Nanobody variants against 2,4-dihydroxyhept-2-ene-1,7-dioic acid aldolase

The starting design is a 123-residue nanobody that sits across a loop and neighboring strands of its target, 2,4-dihydroxyhept-2-ene-1,7-dioic acid aldolase. All structures and binding outcomes here are computed, and none is measured.

Target sequence, possibly a single domain: MAKSVSTVRTDHASRYLQQLCKHWSHRFEVEFNEAAGKVPFSPESSLGLAANATSLIMTLTVEKPEDLERMQAVVADHLKRFAFREELDIAWTADAANP

Starting binder: EVQLVESGGGLVQPGGSLRLSCAASGFSVSNYLMSWVRQAPGKGLEWIGTILVSGYEVYNPSLKSLVTISRDNSKNTLYLQMNSLRAEDTATYYCAARAQRRTGREPSTKLYWGQGTTVTVSS

Modelled complex:
């Protein structure tokens, strides 16, 4: 199991969180509101989301470490499609609590 | 009528631990997304973490090693466990509640706040 986090600076964090959650609610049992959400890709893999006034915080958990980069790219690509009017800096940092 | 009442604040020495409580009434904590937020003197609001209806927890990355959120559904209470406290953790701590959105087409959910409980970390 592997975990990574991205804190994305944006004034539109709640909008993007809700767009991501609504998009994936067609395929997964998504939980969300204006400030937090979870997209359960599988029992062992999920995307956690939190939004404040200045940042979108994304926490990605995958069952197999070899899937981490692929899933990071999937999430970032979806976020960029909703964020078509601004350029986002999306950087992922490994979570030390999951070595 | 919804109410959130925080308690458990006080004076604590650096390196100490503290558990805050948030007693809820007017709704079930198991049906809401429940959050802890803090505000240090002279600073803005800082989100600590949120526990979702399923029990999934999302934390502020800068704080996650220091805090744990939990809830006790039988007591309708949300908790914040804080460890290894430092002077910079001095703040008023609030719990907040907001209902889950199902489709995203509903009207905006109302945000409920407690009155806050003050934690002072000082030797």
């Amino acid at each position: 199991m592997a975990k990574s986090v991205s804190t994305v600076r944006t004034d539109h964090a709640s909008r993007y969180l809700q767009q991501l959650c609504k998009h994936w609610s067609h395929r997964f049992e998504v939980e969300f509101n204006e400030a937090a959400g979870k997209v359960p890709f599988s029992p062992e893999s999920s995307l956690g989301l939190a939004a404040n006034a200045t940042s979108l915080i994304m926490t990605l958990t995958v069952e197999k470490p070899e899937d981490l980069e692929r899933m990071q790219a999937v999430v970032a690509d979806h976020l960029k499609r909703f964020a078509f009017r601004e350029e986002l800096d999306i950087a992922w940092t490994a979570d030390a609590a999951n070595p | 009528e919804v109410q959130l009442v925080e308690s458990g604040g006080g004076l604590v020495q650096p390196g100490g631990s503290l558990r805050l409580s948030c007693a809820a009434s007017g709704f079930s904590v198991s049906n809401y997304l429940m959050s802890w937020v803090r505000q240090a003197p002279g600073k803005g609001l800082e989100w600590i973490g949120t526990i979702l209806v399923s029990g999934y927890e999302v934390y502020n990355p800068s704080l996650k090693s220091l805090v744990t959120i939990s809830r006790d559904n039988s007591k309708n209470t949300l908790y914040l466990q804080m460890n290894s406290l430092r002077a910079e953790d001095t703040a008023t701590y609030y719990c907040a509640a907001r209902a889950q959105r199902r489709t995203g087409r509903e009207p905006s959910t109302k945000l409920y706040w407690g009155q806050g409980t003050t934690v002072t970390v000082s030797s």

Numbering is sequential along each chain and follows no antibody scheme. The binder's CDR3 runs along the target's Glu31 to Glu34 loop, where binder Arg98 and Arg101 form salt bridges with target Glu34. CDR1 and CDR2 meet the same loop and the adjoining strand, while framework residues Trp47 and Pro61 rest on other target strands. Each trial makes one change to the baseline, the best binder so far.

What happens with Tyr56Trp, in CDR2, where the tyrosine lies against target strand residues Lys38 and Gly48? Predicted affinity decreases sharply. No reliable pose emerges, perhaps because the larger indole does not fit against these strands.

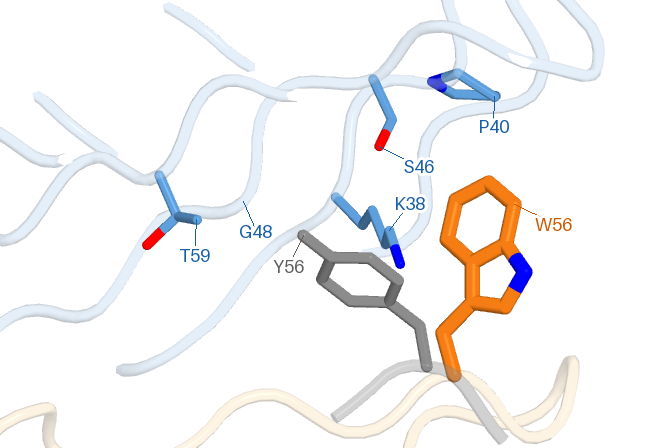
Tyr56Trp near target Lys38 and Gly48, with the old side chain gray, the new one orange and target residues blue. The close-ups each come from a single predicted structure, whose polar contacts are dashed; some don't hold up in repeat predictions, and the text doesn't count them.

Gln100, in CDR3, rests against target Glu31, so how does Gln100His fare? The calculation strongly disfavors it. The variant cannot be placed with confidence, and a rigid ring may be a poor substitute for the flexible amide.

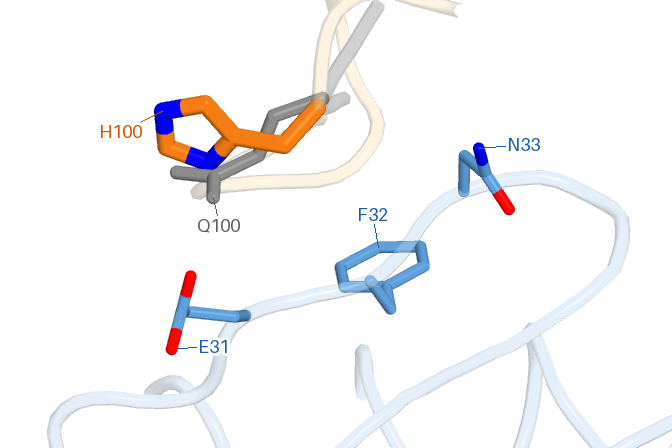
Gln100His beside target Glu31, Phe32 and Asn33.

What does Gly104Leu do at a CDR3 position that only grazes target Lys22 and Phe32? This variant is expected to be a much stronger binder and becomes the baseline. Leucine packs against target Phe32 and helix residues Gln18 and Lys22, while binder Thr109 gains packing on target Glu34. The added hydrocarbon probably covers surface that glycine leaves bare.

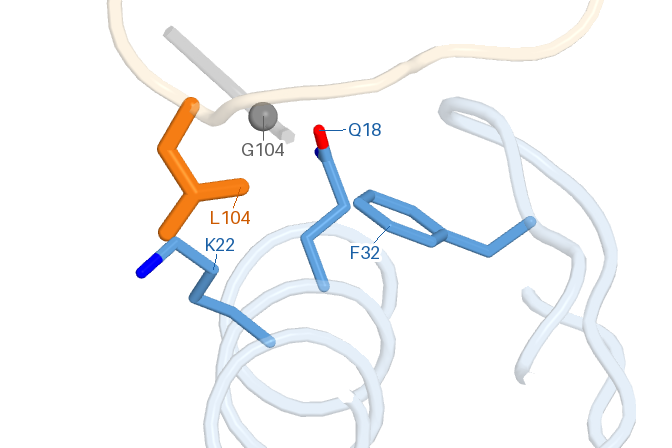
Gly104Leu with target Gln18, Lys22 and Phe32.

Ser54, in CDR2, makes both backbone and side-chain hydrogen bonds with target Glu31; what follows from Ser54Ala? Predicted affinity falls steeply. Only the backbone bond survives, which suggests that the hydroxyl is an important partner for the carboxylate. Elsewhere, binder Leu33 and Leu104 gain contact with target Phe32 and Gln19 respectively, and binder Thr109 loses its packing on target Glu34.

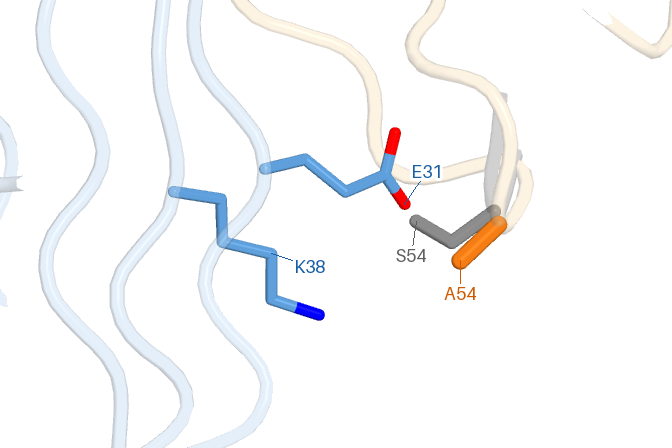
Ser54Ala with target Glu31 and Lys38.

How does Ala99Gly compare, given that this CDR3 alanine has a backbone hydrogen bond to target Asn33? The change is favored by the calculation and is carried forward. The bond persists, and binder Val53 now packs against target Glu31. A subtle loop adjustment is possible, but the local contacts do not explain the gain.

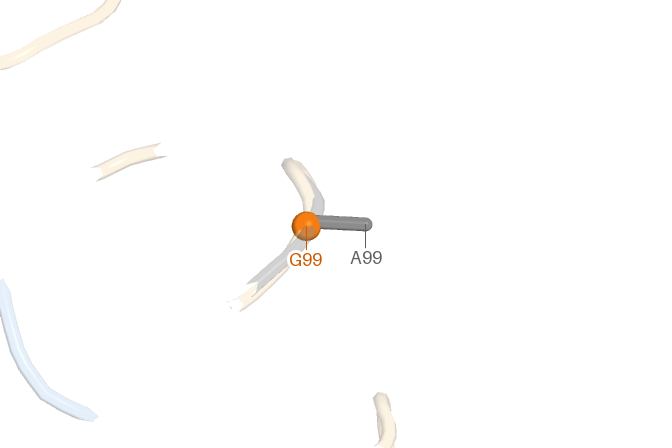
Ala99Gly, with no target residue close enough to be drawn.

Arg98, in CDR3, lies against target Asn33 and Glu34, with a backbone hydrogen bond to the first and a salt bridge to the second. What comes of Arg98Pro? A much weaker binder is expected. Its pose is uncertain, plausibly because proline removes the positive charge and constrains the backbone.

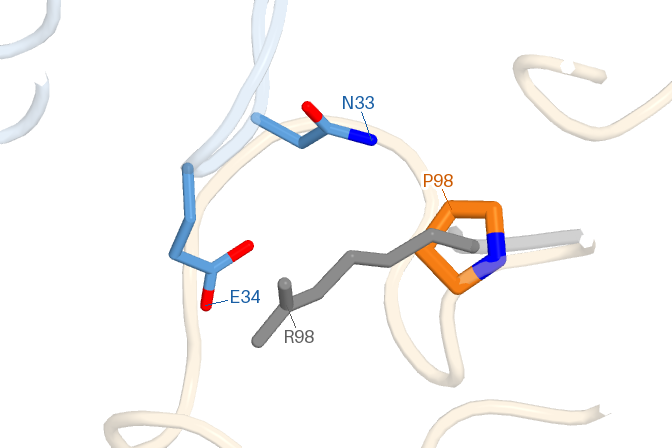
Arg98Pro laid onto the earlier design's pose, with target Asn33 and Glu34.

Arg101, also in CDR3, packs along target Phe32 to Glu34, pairs its backbone with that of Phe32, hydrogen bonds to target Gln18 and forms a salt bridge with Glu34. How does Arg101Pro perform? It is heavily disfavored by the calculation, which finds no dependable pose. Proline lacks both the charge and a backbone NH, so it probably disrupts this pairing of loops.

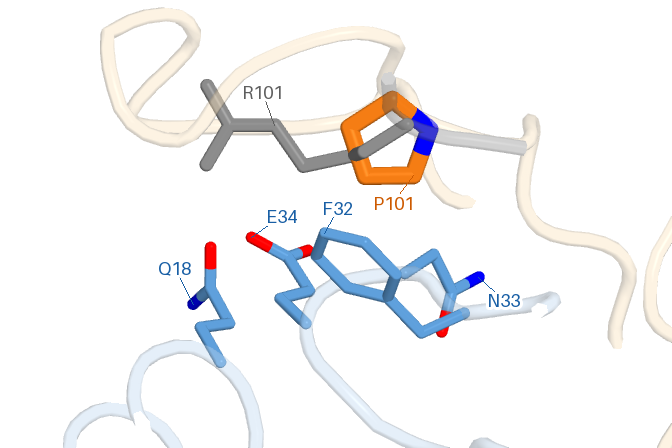
Arg101Pro with target Gln18, Phe32, Asn33 and Glu34.

What is the effect of Leu52Asn, where the CDR2 leucine nestles against target Glu31, Gly37 and Lys38? Predicted affinity drops greatly, and the binder's placement becomes unclear. Leucine likely covers the glycine and the carbon stems of the charged residues, a job poorly suited to a polar amide.

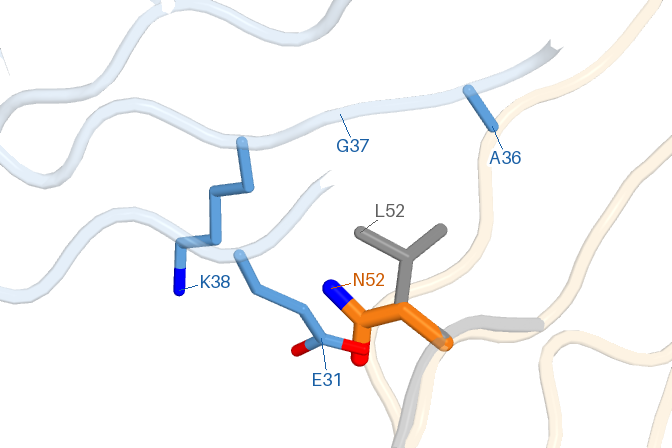
Leu52Asn laid onto the earlier design's pose, with target Glu31, Gly37 and Lys38.

Arg102, in CDR3, only brushes target Lys22 and Phe32; what does Arg102Ile bring? The variant is expected to be a far weaker binder. It has no trustworthy pose, and such light contacts do not explain the loss. One possibility is that branching next to the backbone distorts the loop.

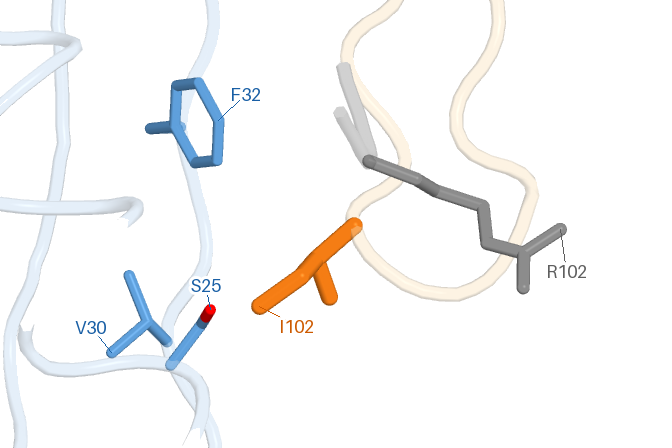
Arg102Ile laid onto the earlier design's pose, with target Ser25, Val30 and Phe32.

What about Arg101Tyr, replacing the arginine that bonds to target Gln18 and Phe32 and pairs with the charge of Glu34? There is a large decrease in predicted affinity. Tyrosine keeps the backbone pairing and loop packing and hydrogen bonds to target Gln18 and Glu34, but the salt bridge is gone. Binder Leu33, Thr50 and Val53 also lose packing contacts. A neutral hydrogen bond appears not to replace the charge pair.

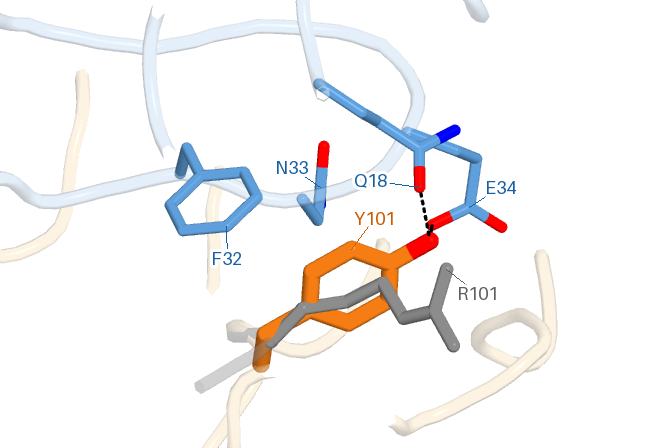
Arg101Tyr with target Gln18, Phe32, Asn33 and Glu34.

Val53, in CDR2, meets target Glu31 through packing and a backbone hydrogen bond, so where does Val53Arg lead? Predicted affinity is about the same, and the baseline keeps valine. Arginine preserves both contacts without forming a salt bridge, suggesting that a nearby opposite charge is not enough to help.

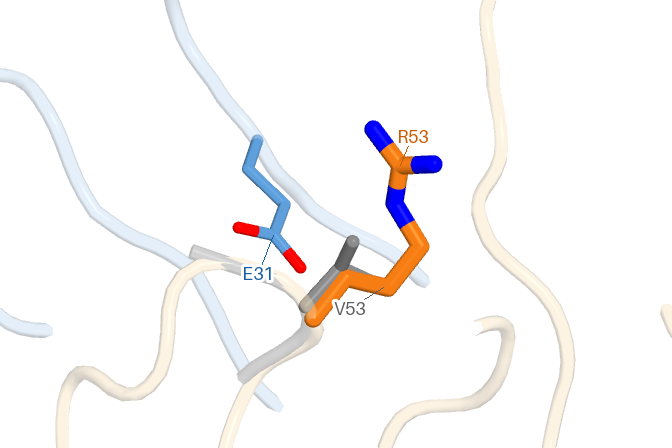
Val53Arg beside target Glu31.

How does Arg98Leu fare, in place of the arginine that engages target Asn33 and forms a salt bridge with Glu34? The calculation disfavors it by a wide margin. Leucine retains only packing on target Asn33, and the pose shifts: among other rearrangements, binder Trp47 leaves target Ile57 and binder Val58 reaches target Ala36. The arginine's hold on Glu34 may help set the binder's orientation.

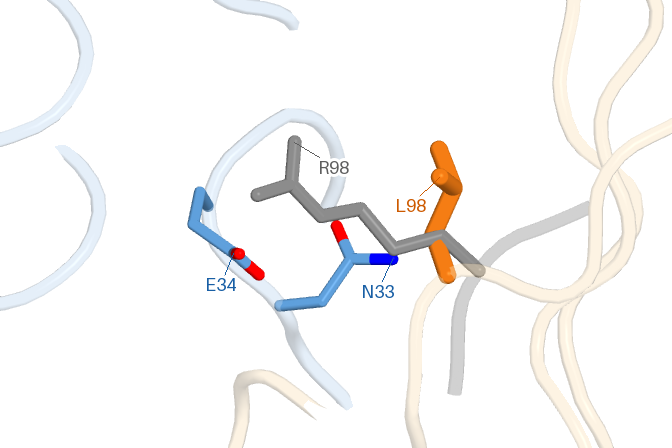
Arg98Leu with target Asn33 and Glu34.

Leu33, in CDR1, touches target Asn33 and Ala36; what results from Leu33Phe? Predicted affinity increases, and the change joins the baseline. The ring keeps both contacts and extends to target Glu31 and Phe32. This broader coverage seems to outweigh the loss of packing by binder Thr50 and Val53 and of the backbone bond between binder Arg98 and target Asn33.

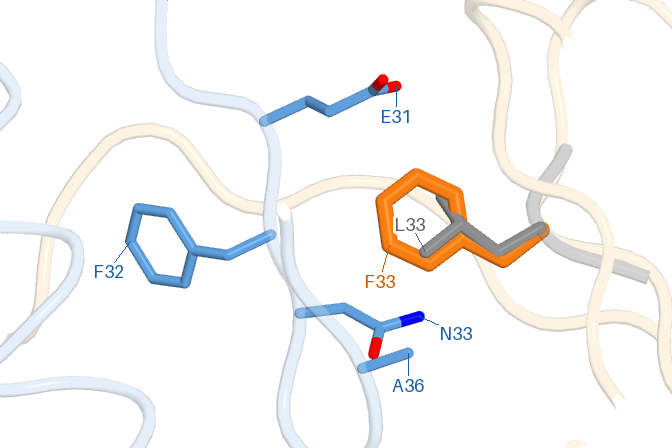
Leu33Phe with target Glu31, Phe32, Asn33 and Ala36.

What does Gly99Arg do, where the glycine's contact is a backbone hydrogen bond to target Asn33? The calculation has no clear preference, so glycine stays. Arginine makes the same bond and adds no contact, probably because its side chain lies clear of the target.

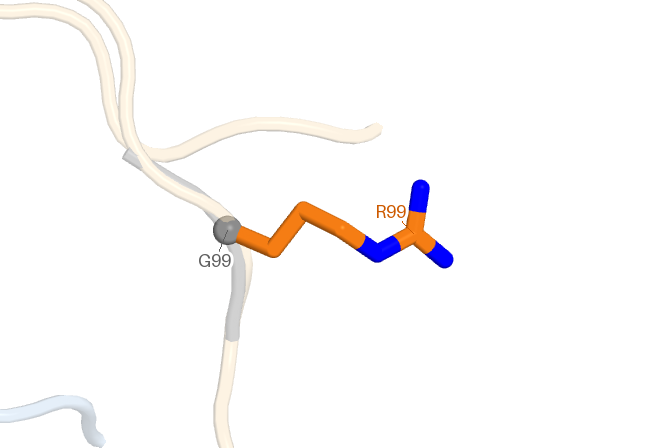
Gly99Arg, with no target residue near enough to show.

How does Gly99Asn do at that same backbone contact with target Asn33? Predicted affinity is essentially unchanged, and the baseline stands. The bond remains, although binder Gln100 loses its packing on target Glu31 and binder Lys64 loses a salt bridge that it makes with target Asp95 in the baseline. Position 99 appears to bind through its main chain.

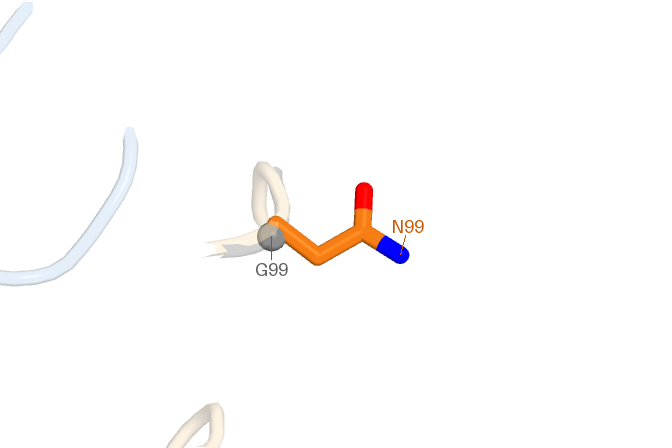
Gly99Asn, with no target residue near enough to show.

What follows from Tyr56Phe, at the ring lying on target Lys38 and Gly48? The variant is expected to bind about equally well, and tyrosine is retained. Phenylalanine keeps both contacts, and binder Thr50 regains its packing on target Ala36. Together with the tryptophan trial, this suggests that ring size matters more than the hydroxyl.

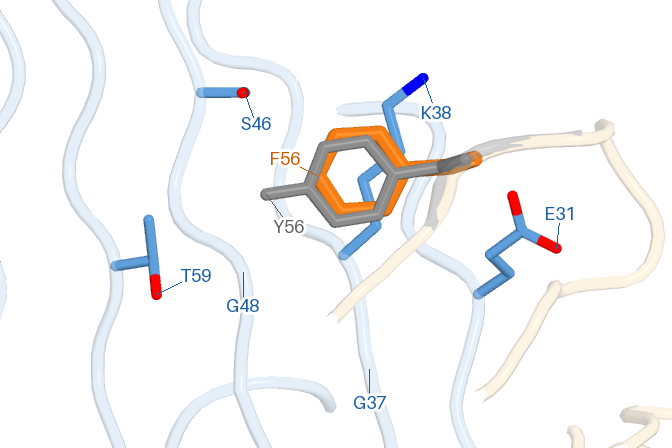
Tyr56Phe among target residues including Lys38, Ser46 and Gly48.

Binder Arg98 now packs against target Asn33 and Glu34 and still forms its salt bridge; how does Arg98His compare? It is expected to be a weaker binder. Histidine packs against and hydrogen bonds to both residues but makes no salt bridge. These polar contacts may compensate in part, since the penalty is milder than those of leucine and proline on the earlier baseline.

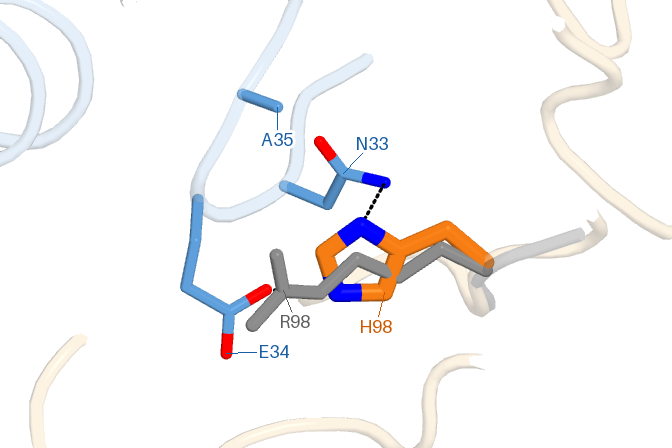
Arg98His with target Asn33, Glu34 and Ala35.

What happens with Arg102Leu, where the arginine makes only glancing contact with target Lys22 and Phe32? Predicted affinity holds roughly steady, and arginine stays. Leucine touches the same residues just as lightly, while binder Lys64 loses packing on target Asp95. The charge at 102 therefore seems dispensable, and isoleucine's penalty may reflect its shape, as leucine branches farther from the backbone.

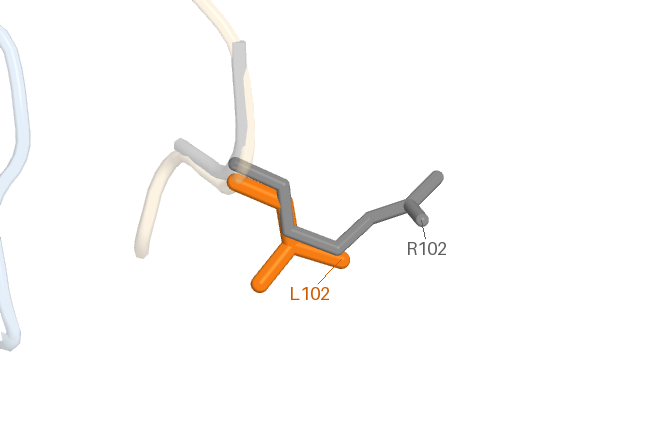
Arg102Leu, with no target residue close enough to be drawn.

The best design overall combines Leu33Phe, Ala99Gly and Gly104Leu, and it is expected to be a much stronger binder than the starting design.

Its sequence: EVQLVESGGGLVQPGGSLRLSCAASGFSVSNYFMSWVRQAPGKGLEWIGTILVSGYEVYNPSLKSLVTISRDNSKNTLYLQMNSLRAEDTATYYCAARGQRRTLREPSTKLYWGQGTTVTVSS

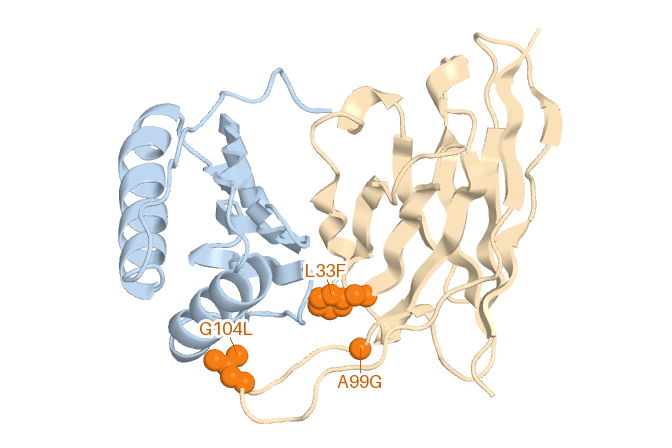
The final complex, with the target pale blue, the binder pale orange and side chains that differ from the start as orange spheres.

The predictions favor a binder that grips both acidic ends of the target's Glu31 to Glu34 loop, with arginines at binder positions 98 and 101 for Glu34, and a serine hydroxyl at 54 and glutamine at 100 for Glu31. Around these, they favor well-fitted nonpolar surface on the binder: phenylalanine at 33 over the loop, leucine at 104 between target Phe32 and the helix, and leucine at 52 and tyrosine or phenylalanine at 56 against the strands. Binder Trp47, Pro61 and Thr109 also make contacts, though no trial tests them.

Binder positions 53, 99 and 102 allow some latitude, with arginine tolerated at 53, arginine or asparagine matching glycine at 99, and leucine tolerated at 102. The calculation disfavors removing either charge that pairs with target Glu34, whether by proline or another uncharged residue. It also disfavors asparagine at binder position 52, alanine at 54 or 99, tryptophan at 56, histidine at 100 and isoleucine at 102.